Substitutions in an antibody Fv against a sugar phosphate isomerase/epimerase

The surface covered by this antibody Fv lay on a sugar phosphate isomerase/epimerase from Actinomycetes. It consisted mostly of loops, with a few residues from adjoining helices, and brought together stretches far apart in the sequence. All structures and effects on binding described here are computed predictions, untested by experiment.

Target sequence: MSHKNSQVKPPLNRRVLTIGIRADAFAPEDLPPEFATVEELAAQMDRAWPALQAAGIDGEQCRIGLDPDEAEAELRRRFDGHSFGVALIGGGIRNVPENTVLFERIVNVLIDLQPGIRLSFNTHPSNALEALQRWLDR

Starting Fv: VH: QVQLQQSGPRLVRPSQTLSLTCAISGDSVSSRYAYWNWIRQSPSRGLEWLGYTYYNSRWNNDYAVSVKSRITVNPDTSRNQFTLQLNSVTPEDTALYYCARLNFYGVLLYWGQGTLVTVSS VL: QSALTQPASVSGSPGQSITISCTGTSSDVVDLDFLSWYQQHPDKAPKVLLYYVTIRVSGVSSRFSGSKSGNTASLTISGLQAEDQADYHCSSRASGYSLVFGGGTKLTVL

Backbone model:
Amino acid sequence: MSHKNSQVKPPLNRRVLTIGIRADAFAPEDLPPEFATVEELAAQMDRAWPALQAAGIDGEQCRIGLDPDEAEAELRRRFDGHSFGVALIGGGIRNVPENTVLFERIVNVLIDLQPGIRLSFNTHPSNALEALQRWLDR
Amino acid sequence: QVQLQQSGPRLVRPSQTLSLTCAISGDSVSSRYAYWNWIRQSPSRGLEWLGYTYYNSRWNNDYAVSVKSRITVNPDTSRNQFTLQLNSVTPEDTALYYCARLNFYGVLLYWGQGTLVTVSS
Amino acid sequence: QSALTQPASVSGSPGQSITISCTGTSSDVVDLDFLSWYQQHPDKAPKVLLYYVTIRVSGVSSRFSGSKSGNTASLTISGLQAEDQADYHCSSRASGYSLVFGGGTKLTVL
């Protein structure tokens, strides 16, 4: 589904910021189950960005820890001298009740840094492109 | 690696309380990302979720409606374990009982070995 | 009466593909976006194969795949092998992190 018919304003530009928990913030028993090790998750994250770029996505990855103050600092660094039209917030942040304060901080920081930024959410690790296209195809 | 070891009696008389223990190694029962579950299995009902305990600022529980009036799941941080108490059992509570760790992806990766409990006179 | 309905049994021959269905009775009770599949051999605890409908757990063969259409999730096993003979359970979360299991499907490899 697309937001093509919405009256919500389109993205300010086509640059994307993906926001996800960095691999080494997970204890081994809490890893996404398709990964046996932190190193495997890190390698997948390193491969995922070129795949989005090959599909025409322009922007950056922002890898955060679980601490809200650290996450805010990293986001502010990414916006120094840059702007983004869409931020994709990963399911490890949005769908985990224990990370609610982290999620709240991220959303409010994005609102402060770039009023009008569109937020996008994937429901699976594999559908990030589909999620971004809901806004970018407007 | 997380391992779950079950213990408890295998025969319980009707009207008594069924008590089982699940000992945890390789993790803490108070891990903020873990839900500690009891699940049972019988030929007539298949797999049946009974309930869990978890720690988030305080200890919390949730139980299946079918057993909610009779069940208690308790953590024990000093022994790093959690227990099942099921009161007022009947022969319909005869089942293979499992403990299991649910992660925040909604997935049961780690299971105990199972304890077959028979409820009969 | 589970909120997730599975066929009681399916069968197939070595080398064939088979599909096991898991149908939700109400989206208010069960969210199929969070559906997992478990394999259970006799006298063993269930072992998770897939979560979030399609994502294989580490070490699970690519012969196992998952999909969803409407209110039905499906597990497909391609290149069927004798060791695939087992019970298969679907599961999803209901309210919060409470769980629902399907009734289970016995797969026989002929």
């Amino acid at each position: 589904m697309s937001h093509k018919n919405s009256q919500v304003k389109p993205p300010l530009n086509r640059r994307v910021l993906t926001i996800g928990i960095r691999a080494d913030a997970f204890a081994p028993e809490d890893l996404p189950p398709e990964f046996a090790t932190v190193e495997e998750l890190a390698a997948q994250m390193d491969r995922a960005w070129p795949a989005l770029q090959a599909a025409g996505i322009d922007g950056e990855q922002c890898r955060i820890g679980l601490d809200p103050d650290e996450a805010e600092a990293e986001l502010r660094r990414r916006f120094d001298g840059h702007s983004f039209g869409v931020a994709l917030i990963g399911g490890g942040i949005r769908n985990v009740p224990e990370n609610t304060v982290l999620f709240e901080r991220i959303v409010n920081v994005l609102i402060d840094l770039q009023p009008g930024i569109r937020l996008s959410f994937n429901t699976h690790p594999s559908n990030a492109l589909e999620a971004l296209q809901r806004w970018l195809d407007r | 690696q997380v391992q779950l070891q079950q213990s408890g009696p295998r025969l319980v008389r009707p009207s008594q309380t069924l008590s089982l223990t699940c000992a945890i190694s390789g993790d803490s029962v108070s891990s903020r990302y873990a839900y500690w579950n009891w699940i049972r299995q019988s030929p007539s009902r298949g797999l049946e979720w009974l309930g869990y305990t978890y720690y988030n600022s305080r200890w919390n529980n949730d139980y299946a409606v079918s057993v909610k009036s009779r069940i208690t799941v308790n953590p024990d941080t000093s022994r790093n374990q959690f227990t099942l108490q099921l009161n007022s059992v009947t022969p319909e509570d005869t089942a293979l009982y499992y403990c299991a760790r649910l992660n925040f992806y909604g997935v049961l990766l780690y299971w105990g070995q199972g304890t077959l409990v028979t409820v009969s006179s | 009466q589970s909120a997730l309905t599975q066929p009681a049994s399916v069968s197939g021959s070595p080398g064939q593909s088979i599909t096991i269905s898991c149908t939700g009775t109400s989206s208010d009770v069960v969210d199929l976006d969070f559906l997992s599949w478990y394999q259970q051999h006799p006298d063993k605890a269930p072992k998770v194969l897939l979560y979030y409908v399609t994502i294989r757990v580490s070490g699970v063969s690519s012969r196992f795949s998952g999909s969803k259409s409407g209110n039905t999730a499906s597990l497909t096993i391609s290149g069927l092998q004798a060791e695939d003979q087992a019970d298969y359970h679907c599961s999803s979360r209901a309210s919060g992190y409470s769980l629902v299991f399907g009734g289970g499907t016995k797969l026989t490899v002929l």

Binder residues are marked HC for the heavy chain or LC for the light chain, and unmarked residues belong to the target. Numbering runs sequentially along each chain and follows no antibody scheme. Each round was built on and compared with the baseline, the best design up to that point.

Round 1. HC Y33V replaced a CDR-H1 tyrosine that lay against target D30, L66, V96 and E98 and hydrogen-bonded to N99. The modelled interface deteriorated, and the substitution was dropped. The variant could not be placed reliably on the target. Valine probably lacked the reach to span these separate stretches, and it has no hydroxyl to offer N99.

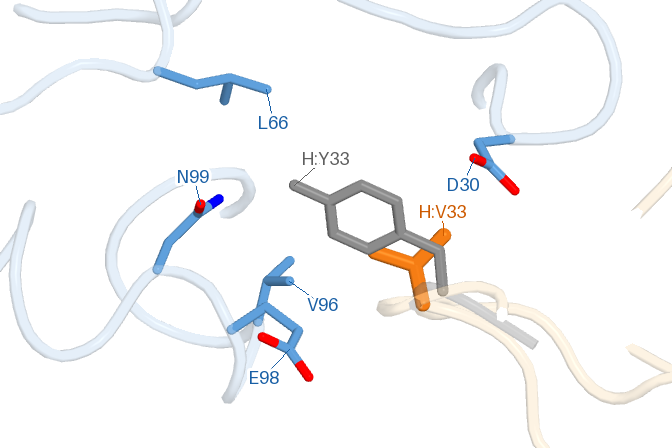
HC Y33V with target D30, L66, V96, E98 and N99, showing the old side chain in gray, the new one in orange and the target residues in blue. Here and below, any dashes link polar atoms that lie close in one sampled model; the text counts only contacts that most of the models share.

Round 2. HC Y35K/Y105E/L109Y altered a CDR-H1 tyrosine hydrogen-bonded to target E98, a CDR-H3 tyrosine resting on P32 and P33, and a leucine that also met P33. The combination was expected to hurt, so the baseline stayed. No dependable bound arrangement emerged. A glutamate facing nonpolar proline rings between acidic residues was a plausible liability, but its effect could not be separated from the others.

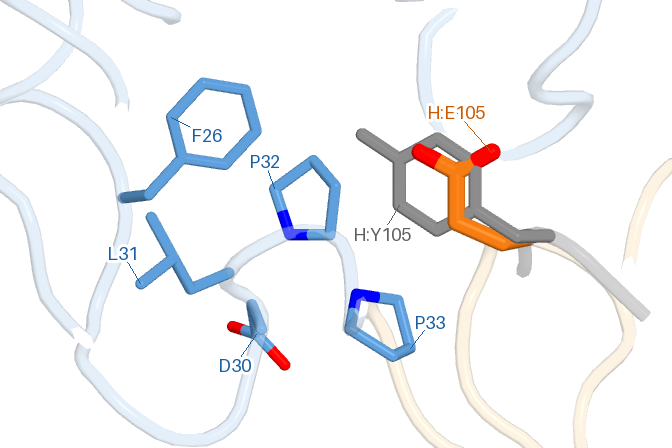
HC Y105E beside target F26, D30, L31, P32 and P33.

Round 3. HC R101N was combined with LC Y52S/R56N. HC R101, in CDR-H3, had formed a salt bridge with target D30 and a hydrogen bond to the E29 backbone. In CDR-L2, LC Y52 had leaned on H124 and bonded to it through the main chain, while LC R56 only grazed E34. The modelled interface deteriorated sharply, and the set was discarded. With no trustworthy placement to inspect, the cause was uncertain, though both chains may have lost support at once.

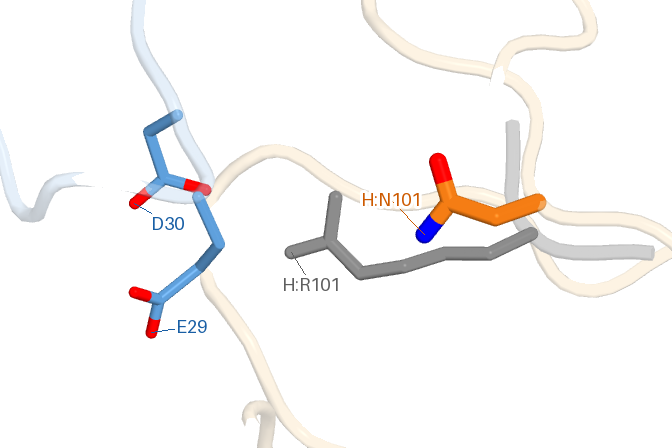
HC R101N with target E29 and D30.

Round 4. HC Y33G and LC I55L changed the tyrosine spanning target D30, L66, V96 and E98, and a CDR-L2 isoleucine touching E34 and P125. This pair was expected to hurt badly and was not kept. Again the complex could not be modelled with confidence. Taken with round 1, the result suggested a need for a large side chain at HC 33, although glycine's flexibility or the leucine's different branching could have added to the loss.

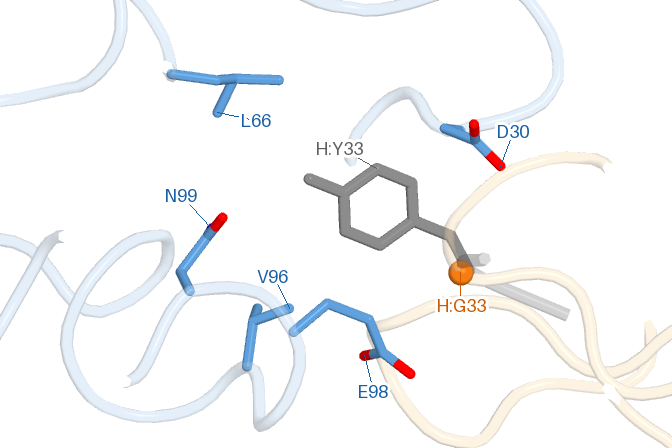
HC Y33G among target D30, L66, V96, E98 and N99.

Round 5. HC F104H/Y110D came with LC Y52Q. In CDR-H3, HC F104 had rested against target D30 and V96 and HC Y110 had brushed E29, while LC Y52 engaged H124. The modelled interface deteriorated, leaving the baseline in place. The histidine kept the same neighbours, but the aspartate found no stable partner and the glutamine only skimmed T123 and H124. LC I55 also lost P125, so a loosening of the light-chain edge may have contributed.

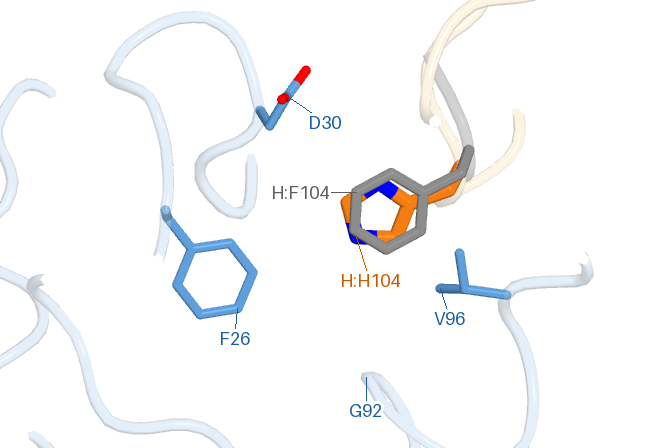
HC F104H near target F26, D30, G92 and V96.

Round 6. HC D27K/F104M replaced a CDR-H1 aspartate lying against target E29 and the phenylalanine on D30 and V96. The modelled interface improved, and this variant became the baseline. HC K27 formed salt bridges with E29 and D30, and HC M104 reached F26 as well as D30 and V96. Elsewhere HC Y33 settled against N99, while HC V107 left P33. Turning a like-charge repulsion into an attraction was a likely benefit, as was the reach of a flexible methionine, but neither substitution was tested alone.

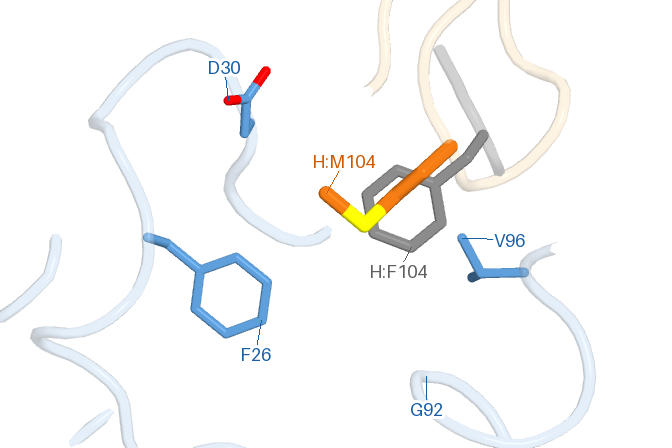
HC F104M near target F26, D30, G92 and V96.

Round 7. HC G106I added a side chain at a CDR-H3 position that had no persistent contact with the target. Predicted binding was essentially unchanged, and the glycine stayed. The isoleucine likewise failed to engage the target, which probably explained the indifference. Contacts regained elsewhere, by HC V107 with P33 and LC Y52 with H124, brought no clear advantage.

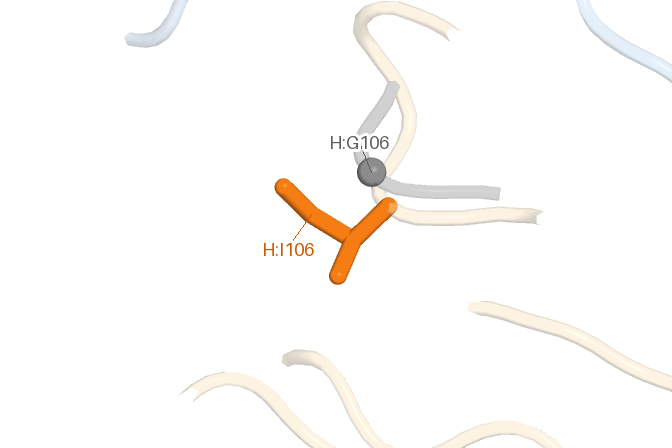
HC G106I, with no target residue near enough to be drawn.

Round 8. HC R101W/Y110D exchanged the arginine paired with target D30 and a tyrosine that, in this baseline, lay against E29. Together they were expected to hurt, and neither was retained. The tryptophan made only glancing contact with E29 and D30, the aspartate made none that lasted, and HC Y33 lost its packing against V96 and N99. The missing salt bridge, the bulky indole and a new carboxylate near E29 were all possible causes. HC Y110D had also been part of the setback in round 5.

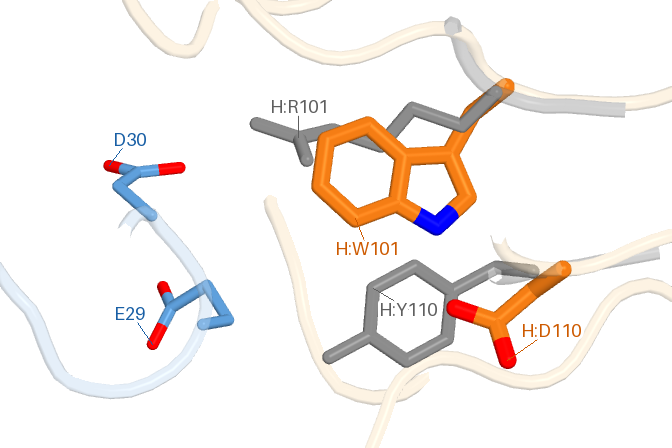
HC R101W/Y110D with target E29 and D30.

Round 9. LC F34Y/Y97W swapped aromatic residues in CDR-L1 and CDR-L3, which had touched target N95 and P97 respectively. The modelled interface neither improved nor deteriorated appreciably, so the baseline stood. The tryptophan still covered P97, whereas the new tyrosine had no steady hold on N95 and HC Y33 slipped off V96. The larger ring at LC 97 seemed to do much the same job as the old one.

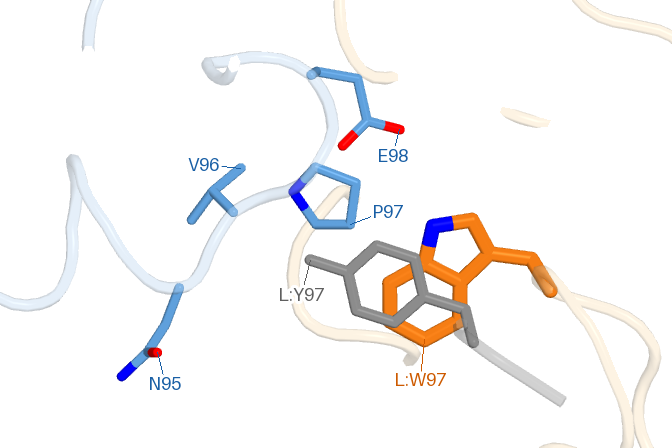
LC Y97W beside target N95, V96, P97 and E98.

Round 10. HC R32F/Y105D was joined by LC Y97H. HC R32, in CDR-H1, had lightly touched target D30 and E98, HC Y105 had covered P32 and P33, and LC Y97 had rested on P97. A large deterioration of the modelled interface followed, and the set was dropped. The phenylalanine just reached E98, the histidine kept P97, and the aspartate kept only P33, while HC M104 lost D30. As in round 2, a carboxylate at HC 105 was the natural suspect, since it would be partly shielded from water near acidic target residues. Here too it had company, so the blame remained uncertain.

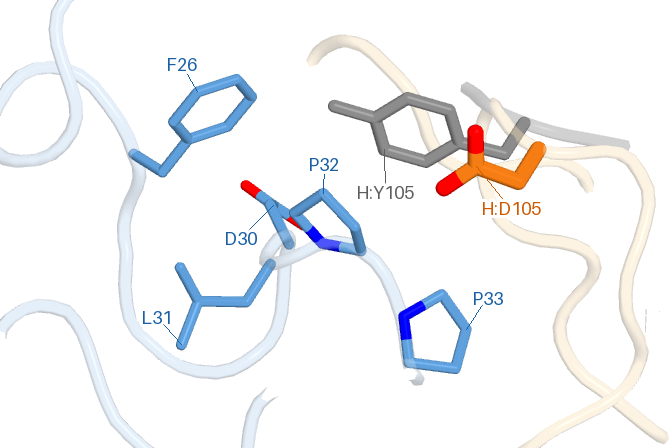
HC Y105D beside target F26, D30, L31, P32 and P33.

Round 11. HC N56K changed a CDR-H2 asparagine that made no consistent contact with the target. The substitution was expected to make little difference and was not carried forward. The lysine did form a salt bridge with E98, and CDR-H3 gained contacts with V96 and P33. However, HC Y33 lost V96 and N99, including its hydrogen bond, so the gains may have been cancelled by disturbance to the existing fit.

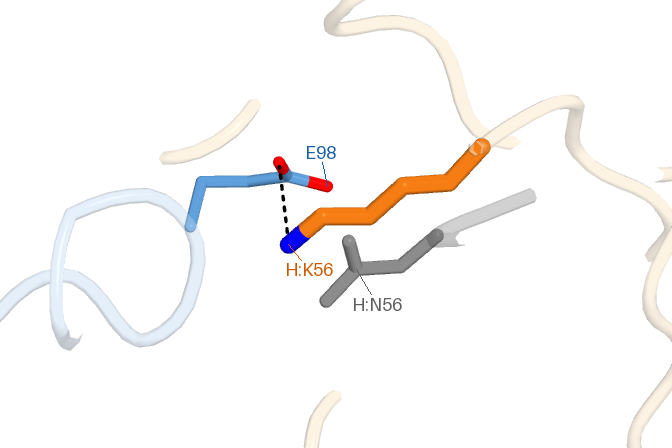
HC N56K with target E98.

Round 12. HC Y35L and LC Y51N replaced tyrosines that hydrogen-bonded to target glutamates, E98 and E34 respectively. LC Y51, a framework residue, also lay across P33 and E34. The modelled interface deteriorated, and both tyrosines stayed. The leucine had no lasting contact, the asparagine scarcely reached P33, and HC Y33 and HC M104 lost V96 and D30 respectively. Both replacements were probably too short to serve the glutamates, and leucine has no polar group with which to do so.

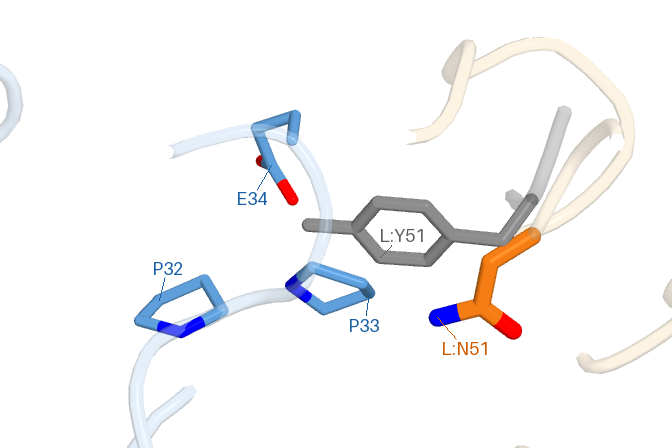
LC Y51N with target P32, P33 and E34.

Round 13. LC S58R altered a CDR-L2 serine that sat along target E34, F35 and A36 and shared a main-chain hydrogen bond with P33. The modelled interface held about level, and the baseline was kept. Arginine preserved that bond and the contacts with E34 and A36, though not F35, and it formed no salt bridge. A bond between backbones depends little on the side chain, which may explain the tolerance.

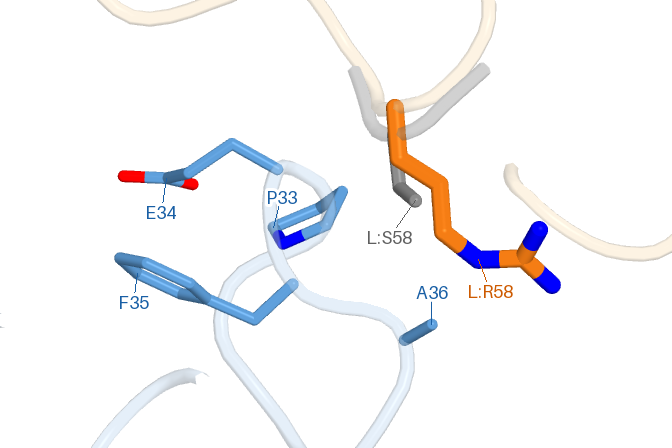
LC S58R along target P33, E34, F35 and A36.

Round 14. HC Y105V put a small branched side chain in place of the CDR-H3 tyrosine over target P32 and P33. It was expected to help, and it entered the baseline. Valine touched only P33, and HC M104 lost D30, so the contacts did not explain the gain. Perhaps a compact, uncharged group fitted against the proline more easily than a large ring, without the cost of burying a carboxylate.

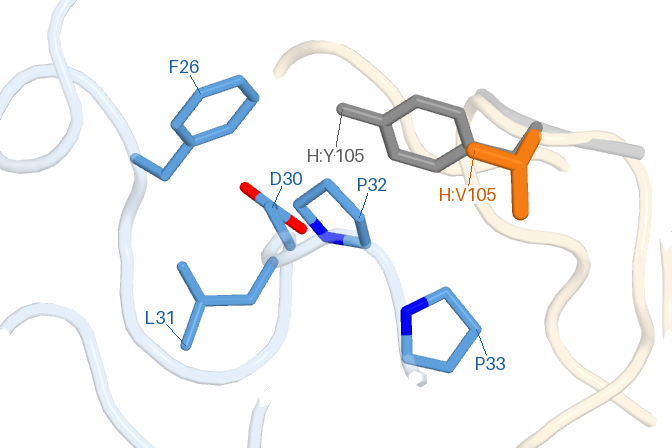
HC Y105V beside target F26, D30, L31, P32 and P33.

Round 15. HC Y35R/Y54K was combined with LC S58K. HC Y35 had lain against target E98, which HC Y54 in CDR-H2 only brushed, and LC S58 had bonded to the P33 backbone while touching E34 and A36. The modelled interface improved, and the whole set was adopted. HC R35 and HC K54 both formed salt bridges with E98, while LC K58 kept the serine's contacts and added a bridge to E40. HC R101 gave up its hydrogen bond to the E29 backbone. Better charge matching was the likely reason for the gain, though no single substitution could be credited. A positive charge at HC 35 had not been enough in the combination of round 2.

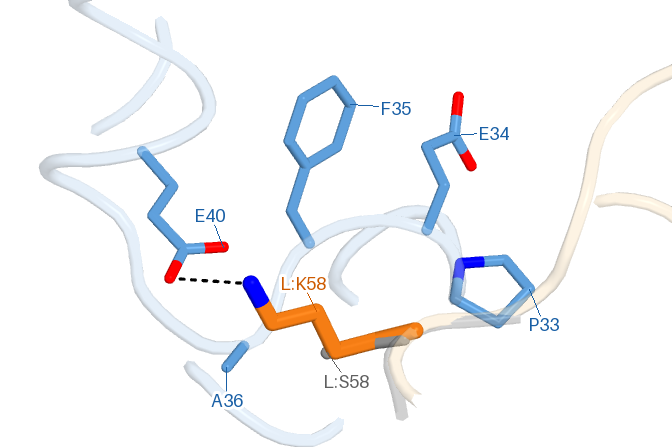
LC S58K with target P33, E34, F35, A36 and E40.

Round 16. HC R32Y/R101E came with LC R56L. HC R32 by now lay against target E98 and hydrogen-bonded to its backbone, HC R101 paired with D30, and LC R56 grazed E34. Predicted binding stayed much the same, and the baseline was retained. The tyrosine and leucine reproduced the old contacts, while the glutamate had no regular partner. HC K27 traded its salt bridge with E29 for a hydrogen bond to that residue's backbone. The bridge from HC R101 thus appeared dispensable in this setting, perhaps because HC K27 still paired with D30.

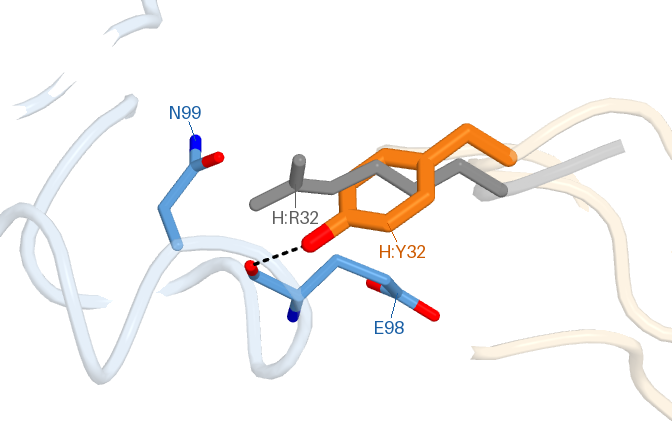
HC R32Y with target E98 and N99.

The best design was the variant from round 15, carrying HC D27K/Y35R/Y54K/F104M/Y105V and LC S58K. Its interface was modelled with confidence and was predicted to be far better than that of the starting Fv.

Final Fv: VH: QVQLQQSGPRLVRPSQTLSLTCAISGKSVSSRYARWNWIRQSPSRGLEWLGYTKYNSRWNNDYAVSVKSRITVNPDTSRNQFTLQLNSVTPEDTALYYCARLNMVGVLLYWGQGTLVTVSS VL: QSALTQPASVSGSPGQSITISCTGTSSDVVDLDFLSWYQQHPDKAPKVLLYYVTIRVKGVSSRFSGSKSGNTASLTISGLQAEDQADYHCSSRASGYSLVFGGGTKLTVL

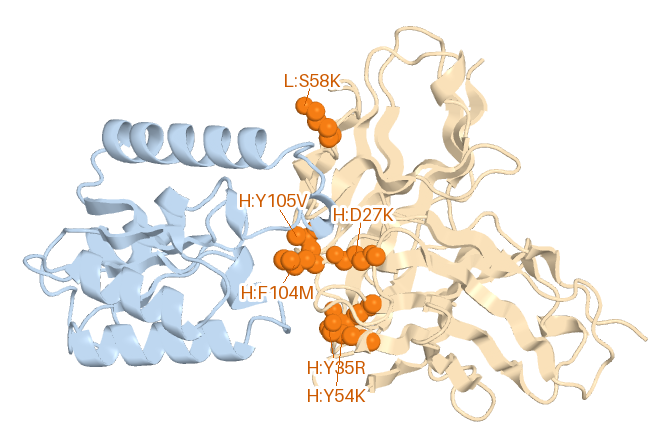
The whole final complex, with the target in pale blue, the binder in pale orange and the side chains that differ from the start as orange spheres.

Overall, the predictions favored a binder that met this target's carboxylates with positive charge: lysine at HC 27 for E29 and D30, arginine at HC 35 and lysine at HC 54 for E98, and lysine at LC 58 for E40. These were all gained in combinations, and placement seemed to matter, since neither HC N56K nor LC S58R helped alone. Arginine at HC 101 also suited D30, though it could be replaced in one combination.

Among those charges, the models favored a large aromatic side chain at HC 33, where tyrosine spanned D30, L66, V96, E98 and N99, and a compact nonpolar one at HC 105 against P33. With less direct evidence, they favored methionine at HC 104 near F26, tyrosine at LC 51 for P33 and E34, and preserved CDR-L2 contacts around H124 and P125. They argued against shrinking HC Y33 and, from combined substitutions only, against shortening LC Y51 or LC Y52 or placing acidic side chains at HC 27, HC 105 or HC 110.